# An antibody Fv against a LuxR family regulator

The target was a LuxR family transcriptional regulator from *Nocardioides*.

Target sequence: MTLAISEPRAHLPVRRLDRLSRRELEVLELIAEGFSNAAIAAELYVAGKTVETVCSNIFRKLELHPSDHVNRRVLAVLVLLRETAS

Starting Fv, numbered sequentially along each chain: VH: EVQLVESGGGLVQPGRSLRLSCTASGFTPGINIISWVRQAPGKGLEWVAEIIIIRGKKHTEYAESVKGRFTISRDDSKSIVYLQMNSLRTEDTALYYCTRLTFPRARNPEEKDQAGMVWGKGTTVTVSS VL: DIQMTQSPSSVSASVGDRVTITCRASQSVGIDLNWYQQKPGKAPKLLIYAASNLQSGVPSRFSGSGSGTDFTLTISSLQPEDFASYFCQQVDRSPLTFGGGTKVEME

The predicted pose of the binder on its target:
């Protein structure tokens, strides 16, 4: 694998957001608006446990691992903003 | 009330092109998803393409059966979504629906009347010699 | 892609019957499953969103249940206007795949 970073998009994901489901993207957008999990659950008419599961899936798909030194919600929002910036 | 109005269907020969239009207005806050779904005569529903708008940025996805031949795009100034269909085949013959996926939000209570996928009336594409 | 397997493909029923239609996803879709009714020559009409939420204007004889991979649409007492085709659709991730449909016919 030489210069794999230049491979066509059809063979490798170019953007990390492409890994997220529609529900995961919607939850991530609300996280970016500053909503708590409880506020997201109320906003989307879903159970709080559903929001927790969606958040875990977001972090896993974005390869954001648990750590005492980082906030995964903040990092997920930075991925969203970076990949949708003009 | 948001309505989806499709146009541009017709009879064309294999190998030719058509462009379908969907007038879509009243986007909700957050993620806006417009899709094309088709239904061949006597067949089920097949998702064809979608355009997702996240913070003004467009992301597109396609069914494998149309990838490389069809292109979905949006004219932001006119609230129109297009499906450009190139290299048409007889198996592309179908009624093409424009759809909008909405998940109701508490901040927009009118959305409960438009929850899930809102469908247009469809436009017919017939690909025949 | 997530495969949606819908059963039965058809059912013959009489007015007043209880009708149950199932949909199985090849991978978990959480609660992100919609149910539609389609009559000949018409666009699909939303019945249930997010697995169990009844759409405004849909009669209460329709109900949905399930999460993950197994989902059920129930019509508690079939009415004459309910003879139609029914489709499930997962809306968790693209492609937003549909079940093959269930045709509910008058016996």
């Amino acid at each position: 694998m030489t210069l794999a970073i230049s491979e066509p998009r059809a063979h490798l994901p170019v953007r990390r957001l492409d890994r997220l489901s529609r529900r995961e993207l919607e939850v991530l957008e609300l996280i970016a608006e500053g909503f708590s999990n409880a506020a997201i659950a109320a906003e989307l008419y879903v159970a709080g446990k559903t929001v927790e599961t969606v958040c875990s899936n977001i972090f896993r798909k974005l390869e954001l691992h648990p750590s005492d030194h980082v906030n995964r919600r903040v990092l997920a929002v930075l991925v969203l903003l970076r990949e949708t910036a003009s | 009330e948001v309505q989806l109005v499709e146009s541009g269907g017709g009879l064309v020969q294999p190998g030719r092109s058509l462009r379908l239009s969907c007038t879509a207005s009243g986007f909700t806050p957050g993620i806006n998803i417009i899709s094309w779904v088709r239904q061949a005569p006597g067949k089920g529903l097949e998702w064809v393409a979608e355009i997702i708008i996240i913070r003004g940025k467009k992301h597109t996805e396609y069914a494998e059966s149309v990838k490389g031949r069809f292109t979905i795009s949006r004219d932001d100034s006119k609230s129109i979504v297009y499906l450009q269909m190139n290299s048409l085949r007889t198996e592309d013959t179908a009624l093409y629906y424009c759809t909008r996926l909405t998940f109701p939000r508490a901040r927009n209570p009118e959305e409960k009347d438009q929850a899930g996928m809102v469908w247009g009336k469809g436009t017919t594409v017939t690909v025949s010699s | 892609d997530i495969q949606m397997t819908q059963s039965p493909s058809s059912v013959s029923a009489s007015v007043g019957d209880r009708v149950t239609i199932t949909c199985r996803a090849s991978q978990s879709v959480g609660i992100d499953l919609n149910w539609y009714q389609q009559k000949p020559g018409k666009a699909p009409k939303l019945l249930i969103y997010a697995a169990s939420n009844l759409q405004s204007g849909v009669p209460s004889r329709f109900s949905g249940s399930g999460s993950g991979t197994d989902f059920t649409l129930t019509i508690s007492s079939l009415q004459p206007e309910d003879f139609a085709s029914y489709f499930c659709q997962q809306v968790d991730r693209s492609p937003l795949t549909f079940g093959g449909g269930t045709k509910v016919e008058m016996e």

Every structure and every effect on binding reported here was computed rather than measured.

## 1. H:A106G

In essence, H:A106G, in CDR-H3, pushed predicted binding downward. (H: and L: mark the binder's heavy and light chains; target residues carry no prefix.) Neither this variant nor its parent, the starting Fv, could be placed reliably on the target, so no contact explained the decline. Alanine stayed.

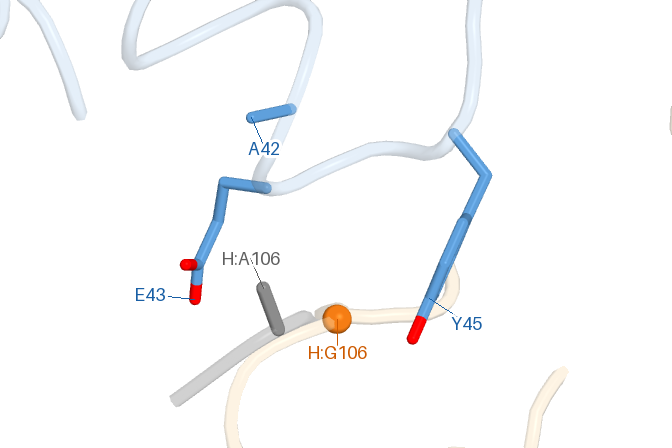
H:A106G near target A42, E43 and Y45, with the old side chain in gray, the new one in orange and target residues in blue. In every panel, a dashed line is a polar contact in that particular model; some don't hold up in repeat predictions, and the text doesn't count them.

## 2. L:D92Y

The L:D92Y variant seemed, in the prediction, to bind far more strongly than the parent. A well-defined complex emerged, in which the CDR-L3 tyrosine rested against target S21, made a backbone-to-backbone hydrogen bond with R22 and hydrogen-bonded to K61. Tyrosine offers both a broad ring and a polar tip, a combination that probably helped anchor the loop. This variant became the parent.

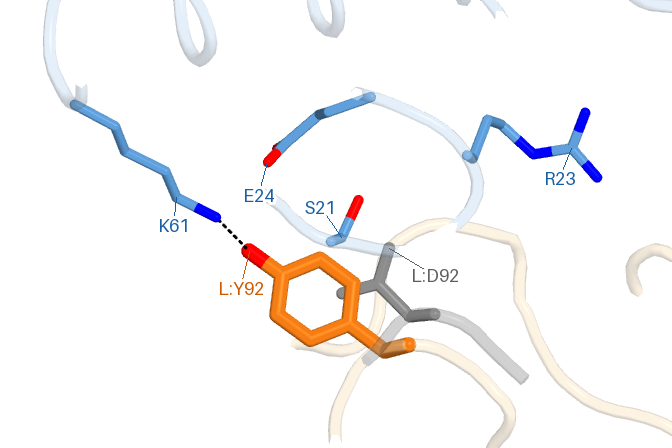
L:D92Y with target S21, R23, E24 and K61.

## 3. H:R55K

If tested, H:R55K would be expected to come out behind the parent. In CDR-H2, the arginine lay against target E29 and T84 and formed a salt bridge with E29. Lysine kept only the T84 contact, and H:I31 also lost its packing against E26. Positive charge alone was apparently insufficient without arginine's longer reach and forked guanidinium group. Arginine was retained.

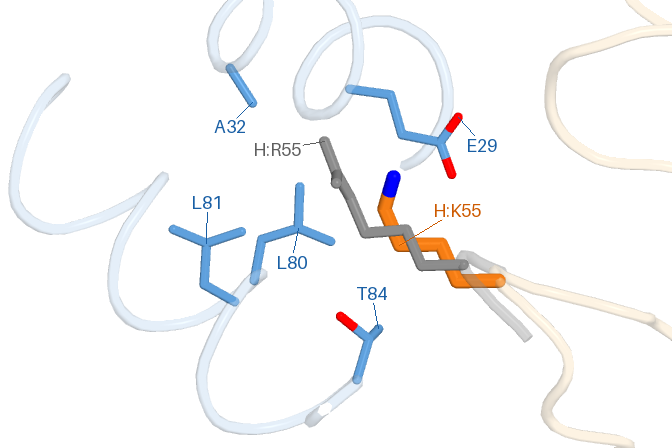
H:R55K among target E29, A32, L80, L81 and T84.

## 4. L:D32S

After L:D32S, the computed affinity was far lower. The CDR-L1 aspartate had both touched target R23 and formed a salt bridge with it, whereas the serine variant had no dependable binding geometry. A small neutral side chain cannot supply that ion pair, which suggested that the pair was an important anchor. The parent was unchanged.

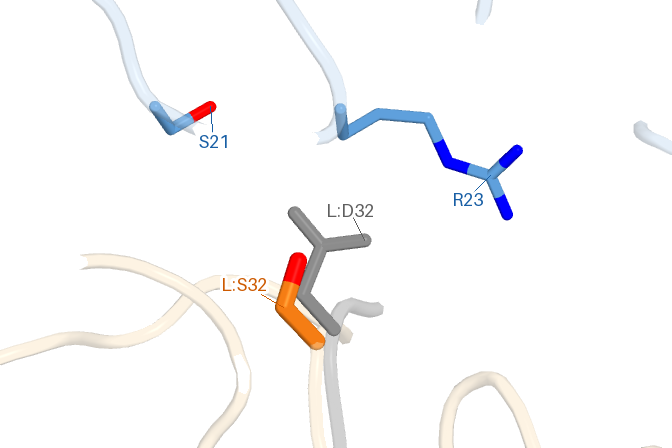
L:D32S beside target S21 and R23.

## 5. H:A106K

Versus the parent, H:A106K was predicted to bind better. Lysine preserved alanine's contacts: a main-chain hydrogen bond with target E43 and packing against E43 and Y45. Elsewhere, H:R55 gained a contact with target L81. A positive charge near E43 may have helped, but no new salt bridge appeared, and the local contacts left the gain unexplained. The mutation was carried forward with L:D92Y.

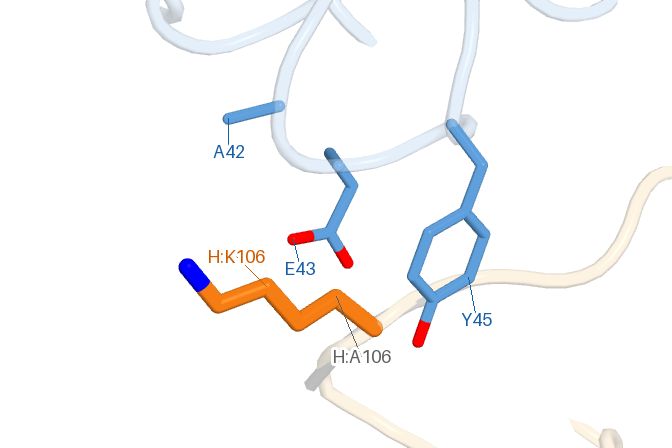
H:A106K near target A42, E43 and Y45.

## 6. L:Y92D

Put simply, the reversion L:Y92D drove predicted binding sharply downward. Aspartate maintained the backbone hydrogen bond with target R22 but gave up the contacts with S21 and K61. L:I31 also lost its packing against R23, and L:N53 its hydrogen bond to the Y45 backbone. The tyrosine thus appeared to help seat the light chain as a whole, and it was kept.

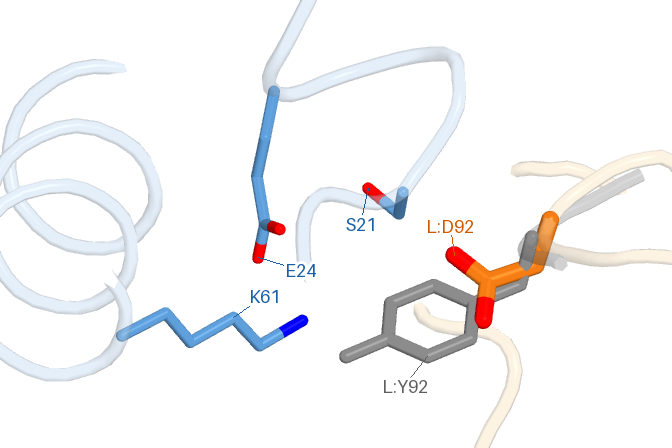
L:Y92D with target S21, E24 and K61.

## 7. L:I31G

As modelled, the L:I31G variant appeared to bind far less strongly than the parent. This CDR-L1 isoleucine had nestled against target R23, V46 and T50; with glycine, the Fv found no convincing placement. Removal of the nonpolar side chain was the likely cause, perhaps compounded by a more flexible loop. The mutation was discarded.

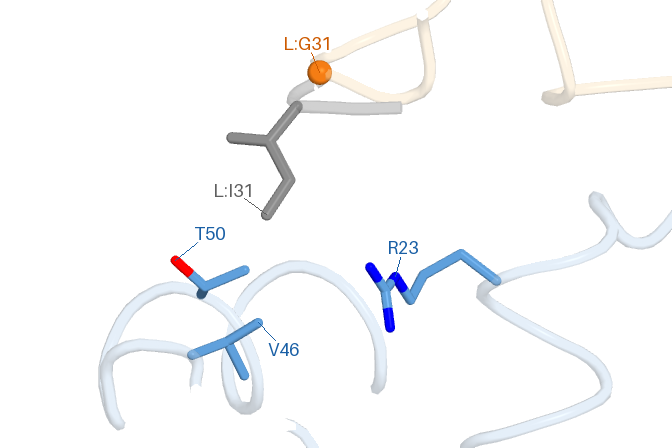
L:I31G facing target R23, V46 and T50.

## 8. L:I31E

In a test, L:I31E would be expected to fall far behind the parent. Isoleucine's packing against target R23, V46 and T50 again gave way to an unresolved complex. Glutamate could in principle pair with R23, but burying a carboxylate beside valine is costly. Together with the glycine result, this pointed to a need for hydrophobic bulk. Isoleucine remained.

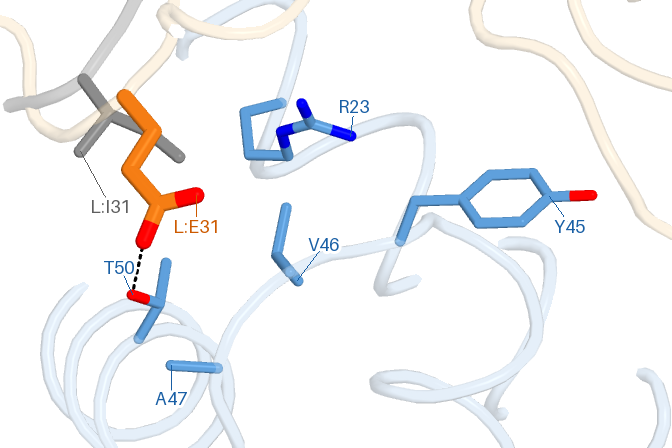
L:I31E among target R23, Y45, V46, A47 and T50.

## 9. H:F103D

Following H:F103D, the predicted affinity was much lower. The CDR-H3 phenylalanine had lain against target R22, R23 and E26, and no trustworthy arrangement was obtained with aspartate. Although charged, those target residues have aliphatic stems that a ring can cover. Aspartate presumably lacked that surface and may also have been repelled by E26. The parent stood.

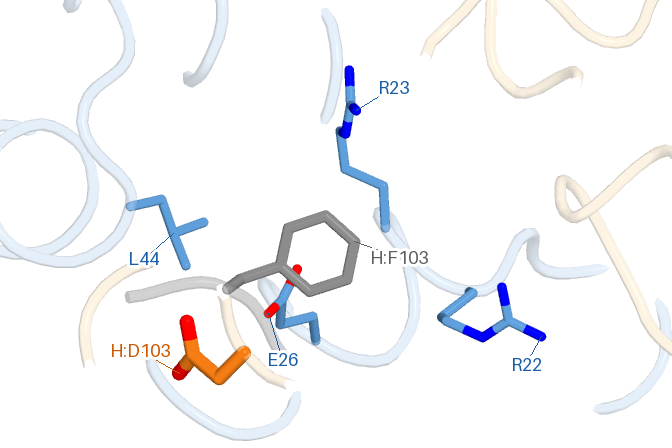
H:F103D with target R22, R23, E26 and L44.

## 10. H:K106W

Compared with the parent, H:K106W was computed to bind far worse. Lysine had touched target E43 and Y45, its backbone bonded to that of E43, but the tryptophan variant could not be positioned with confidence. Since glycine had also ranked below alanine, the site seemed to favor a side chain slender enough not to crowd the backbone pairing. Lysine was retained.

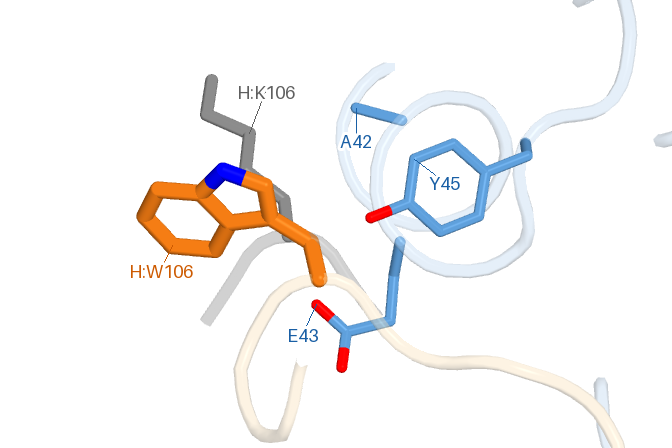
H:K106W near target A42, E43 and Y45.

## 11. L:Y92F

In short, L:Y92F moved predicted binding downward. Phenylalanine still leaned on target S21 and made the backbone hydrogen bond with R22, but the hydrogen bond to K61 was gone. Because the two side chains differ only by a hydroxyl, the comparison suggested that this bond made a contribution of its own. Tyrosine stayed.

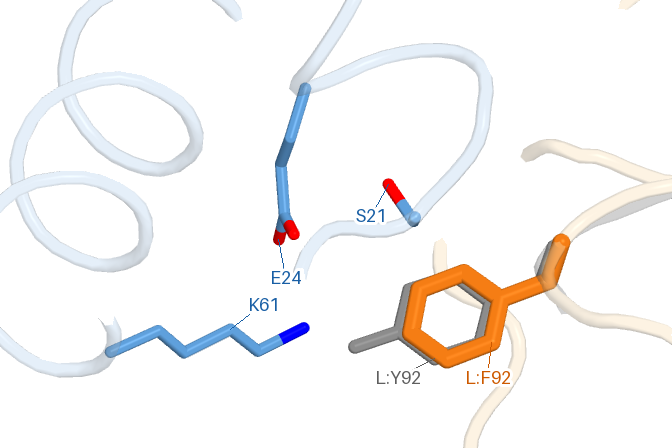
L:Y92F beside target S21, E24 and K61.

## 12. H:I31V

The H:I31V variant seemed, by computation, to bind less strongly than the parent. In CDR-H1, isoleucine contacted target L25 and E26 and hydrogen-bonded to E26 through its backbone. Valine, one carbon smaller, reached only target L25. H:L101 gained a contact with R22, while H:R55 lost its contact with target L81. The extra carbon probably improved the fit against the helix, and isoleucine was kept.

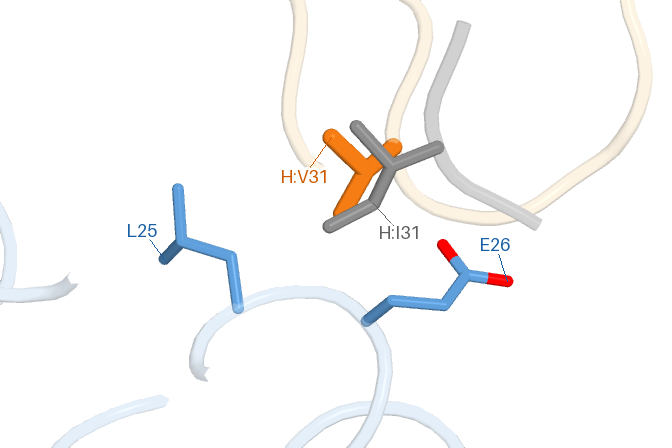
H:I31V facing target L25 and E26.

## 13. L:Y92L

Were L:Y92L tested, it would be predicted to finish far behind the parent. Where tyrosine had engaged target S21, R22 and K61, leucine yielded no clear mode of binding. Phenylalanine had preserved the complex at a smaller cost, so the flat aromatic ring appeared to matter more than hydrophobicity alone. The mutation was not adopted.

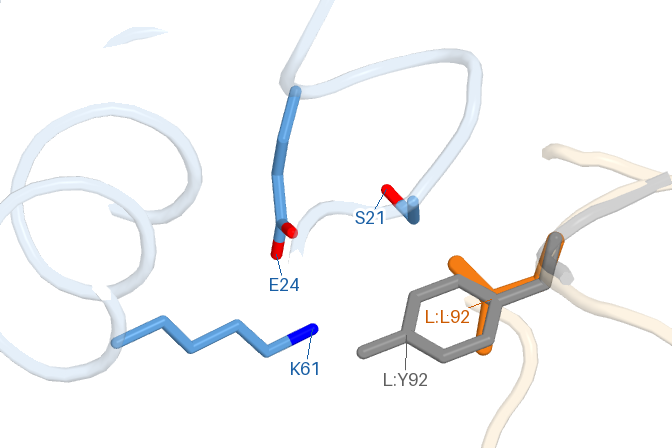
L:Y92L with target S21, E24 and K61.

## 14. H:I33R

After H:I33R, the modelled affinity was far lower. The CDR-H1 isoleucine had pressed against target R22. Arginine formed a salt bridge with E29 but brought its positive charge close to R22. Meanwhile, H:R55 lost its own bridge to E29, H:I52 its contact with R22, and H:I31 its backbone hydrogen bond to E26.

New packing of H:L101 against R22, H:P104 against Y45 and H:R105 against E26 did not compensate. The mutation seemingly traded one salt bridge for another while adding repulsion, and the parent was retained.

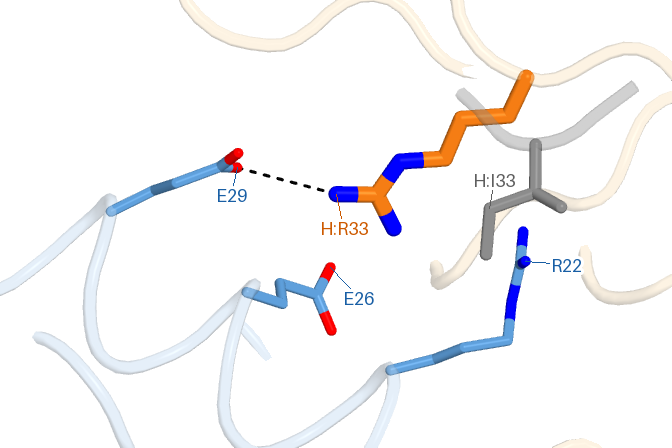
H:I33R among target R22, E26 and E29.

## 15. H:P104R

Relative to the parent, H:P104R was predicted to bind far better. The CDR-H3 proline had only grazed target E43, L44 and Y45. Arginine lay along target E26, L30 and E43 and formed salt bridges with E26 and E33.

Its neighbor H:R105 gave up a salt bridge with E26 and contact with target L30, instead pairing its backbone with that of E43 and touching Y45. H:L101 gained a contact with R22, and H:I31 lost its backbone hydrogen bond to E26. Placing a long cationic side chain in this acidic patch probably outweighed the losses. The mutation was kept.

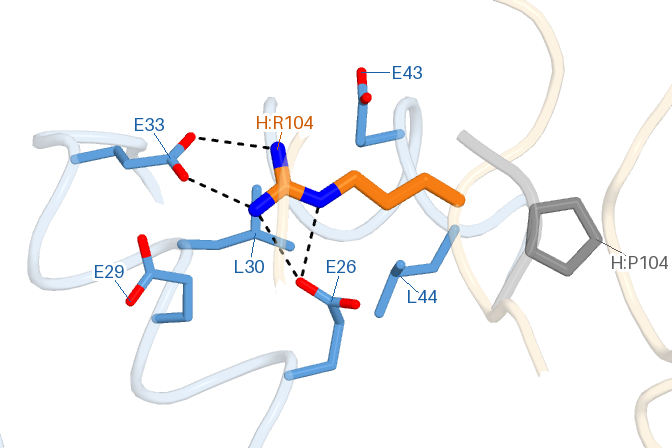
H:P104R with target E26, E29, L30, E33, E43 and L44.

## The resulting design

The best variant combined L:D92Y/H:A106K/H:P104R. It was predicted to bind far better than the starting Fv, through a confidently modelled interface.

Final sequence: VH: EVQLVESGGGLVQPGRSLRLSCTASGFTPGINIISWVRQAPGKGLEWVAEIIIIRGKKHTEYAESVKGRFTISRDDSKSIVYLQMNSLRTEDTALYYCTRLTFRRKRNPEEKDQAGMVWGKGTTVTVSS VL: DIQMTQSPSSVSASVGDRVTITCRASQSVGIDLNWYQQKPGKAPKLLIYAASNLQSGVPSRFSGSGSGTDFTLTISSLQPEDFASYFCQQVYRSPLTFGGGTKVEME

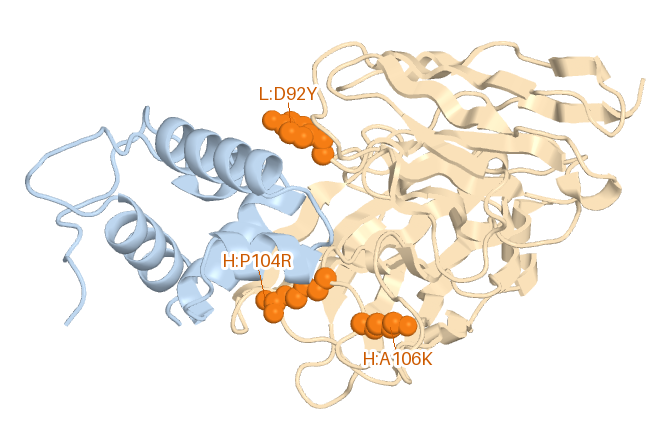
The whole final complex, with the target in pale blue, the binder in pale orange and side chains that differ from the start as orange spheres.

## What the target asks of a binder

Around the target's basic R22 and R23, the predictions favored nonpolar packing combined with acidic partners. H:F103 covered both arginines, and L:I31 spanned R23, V46 and T50, while L:D32 neutralized R23. R22 was flanked by H:I33, H:I52 and H:L101 and paired with H:E50, although the last three were never varied. At L:92, an aromatic ring with a hydroxyl able to reach K61 fared best.

Opposite the acidic E26, E29 and E33, the predictions favored arginine at H:104 and H:55, with isoleucine at H:31 packed alongside. Lysine was the best residue tried at H:106, though in the final model it was H:R105 that paired with the E43 backbone.

The predictions disfavored trimming the isoleucines at H:31 and L:31, putting carboxylates in place of packing side chains, and removing the charge at L:32 or the ring at L:92. They also argued against tryptophan at H:106 and against a positive charge at H:33, next to target R22.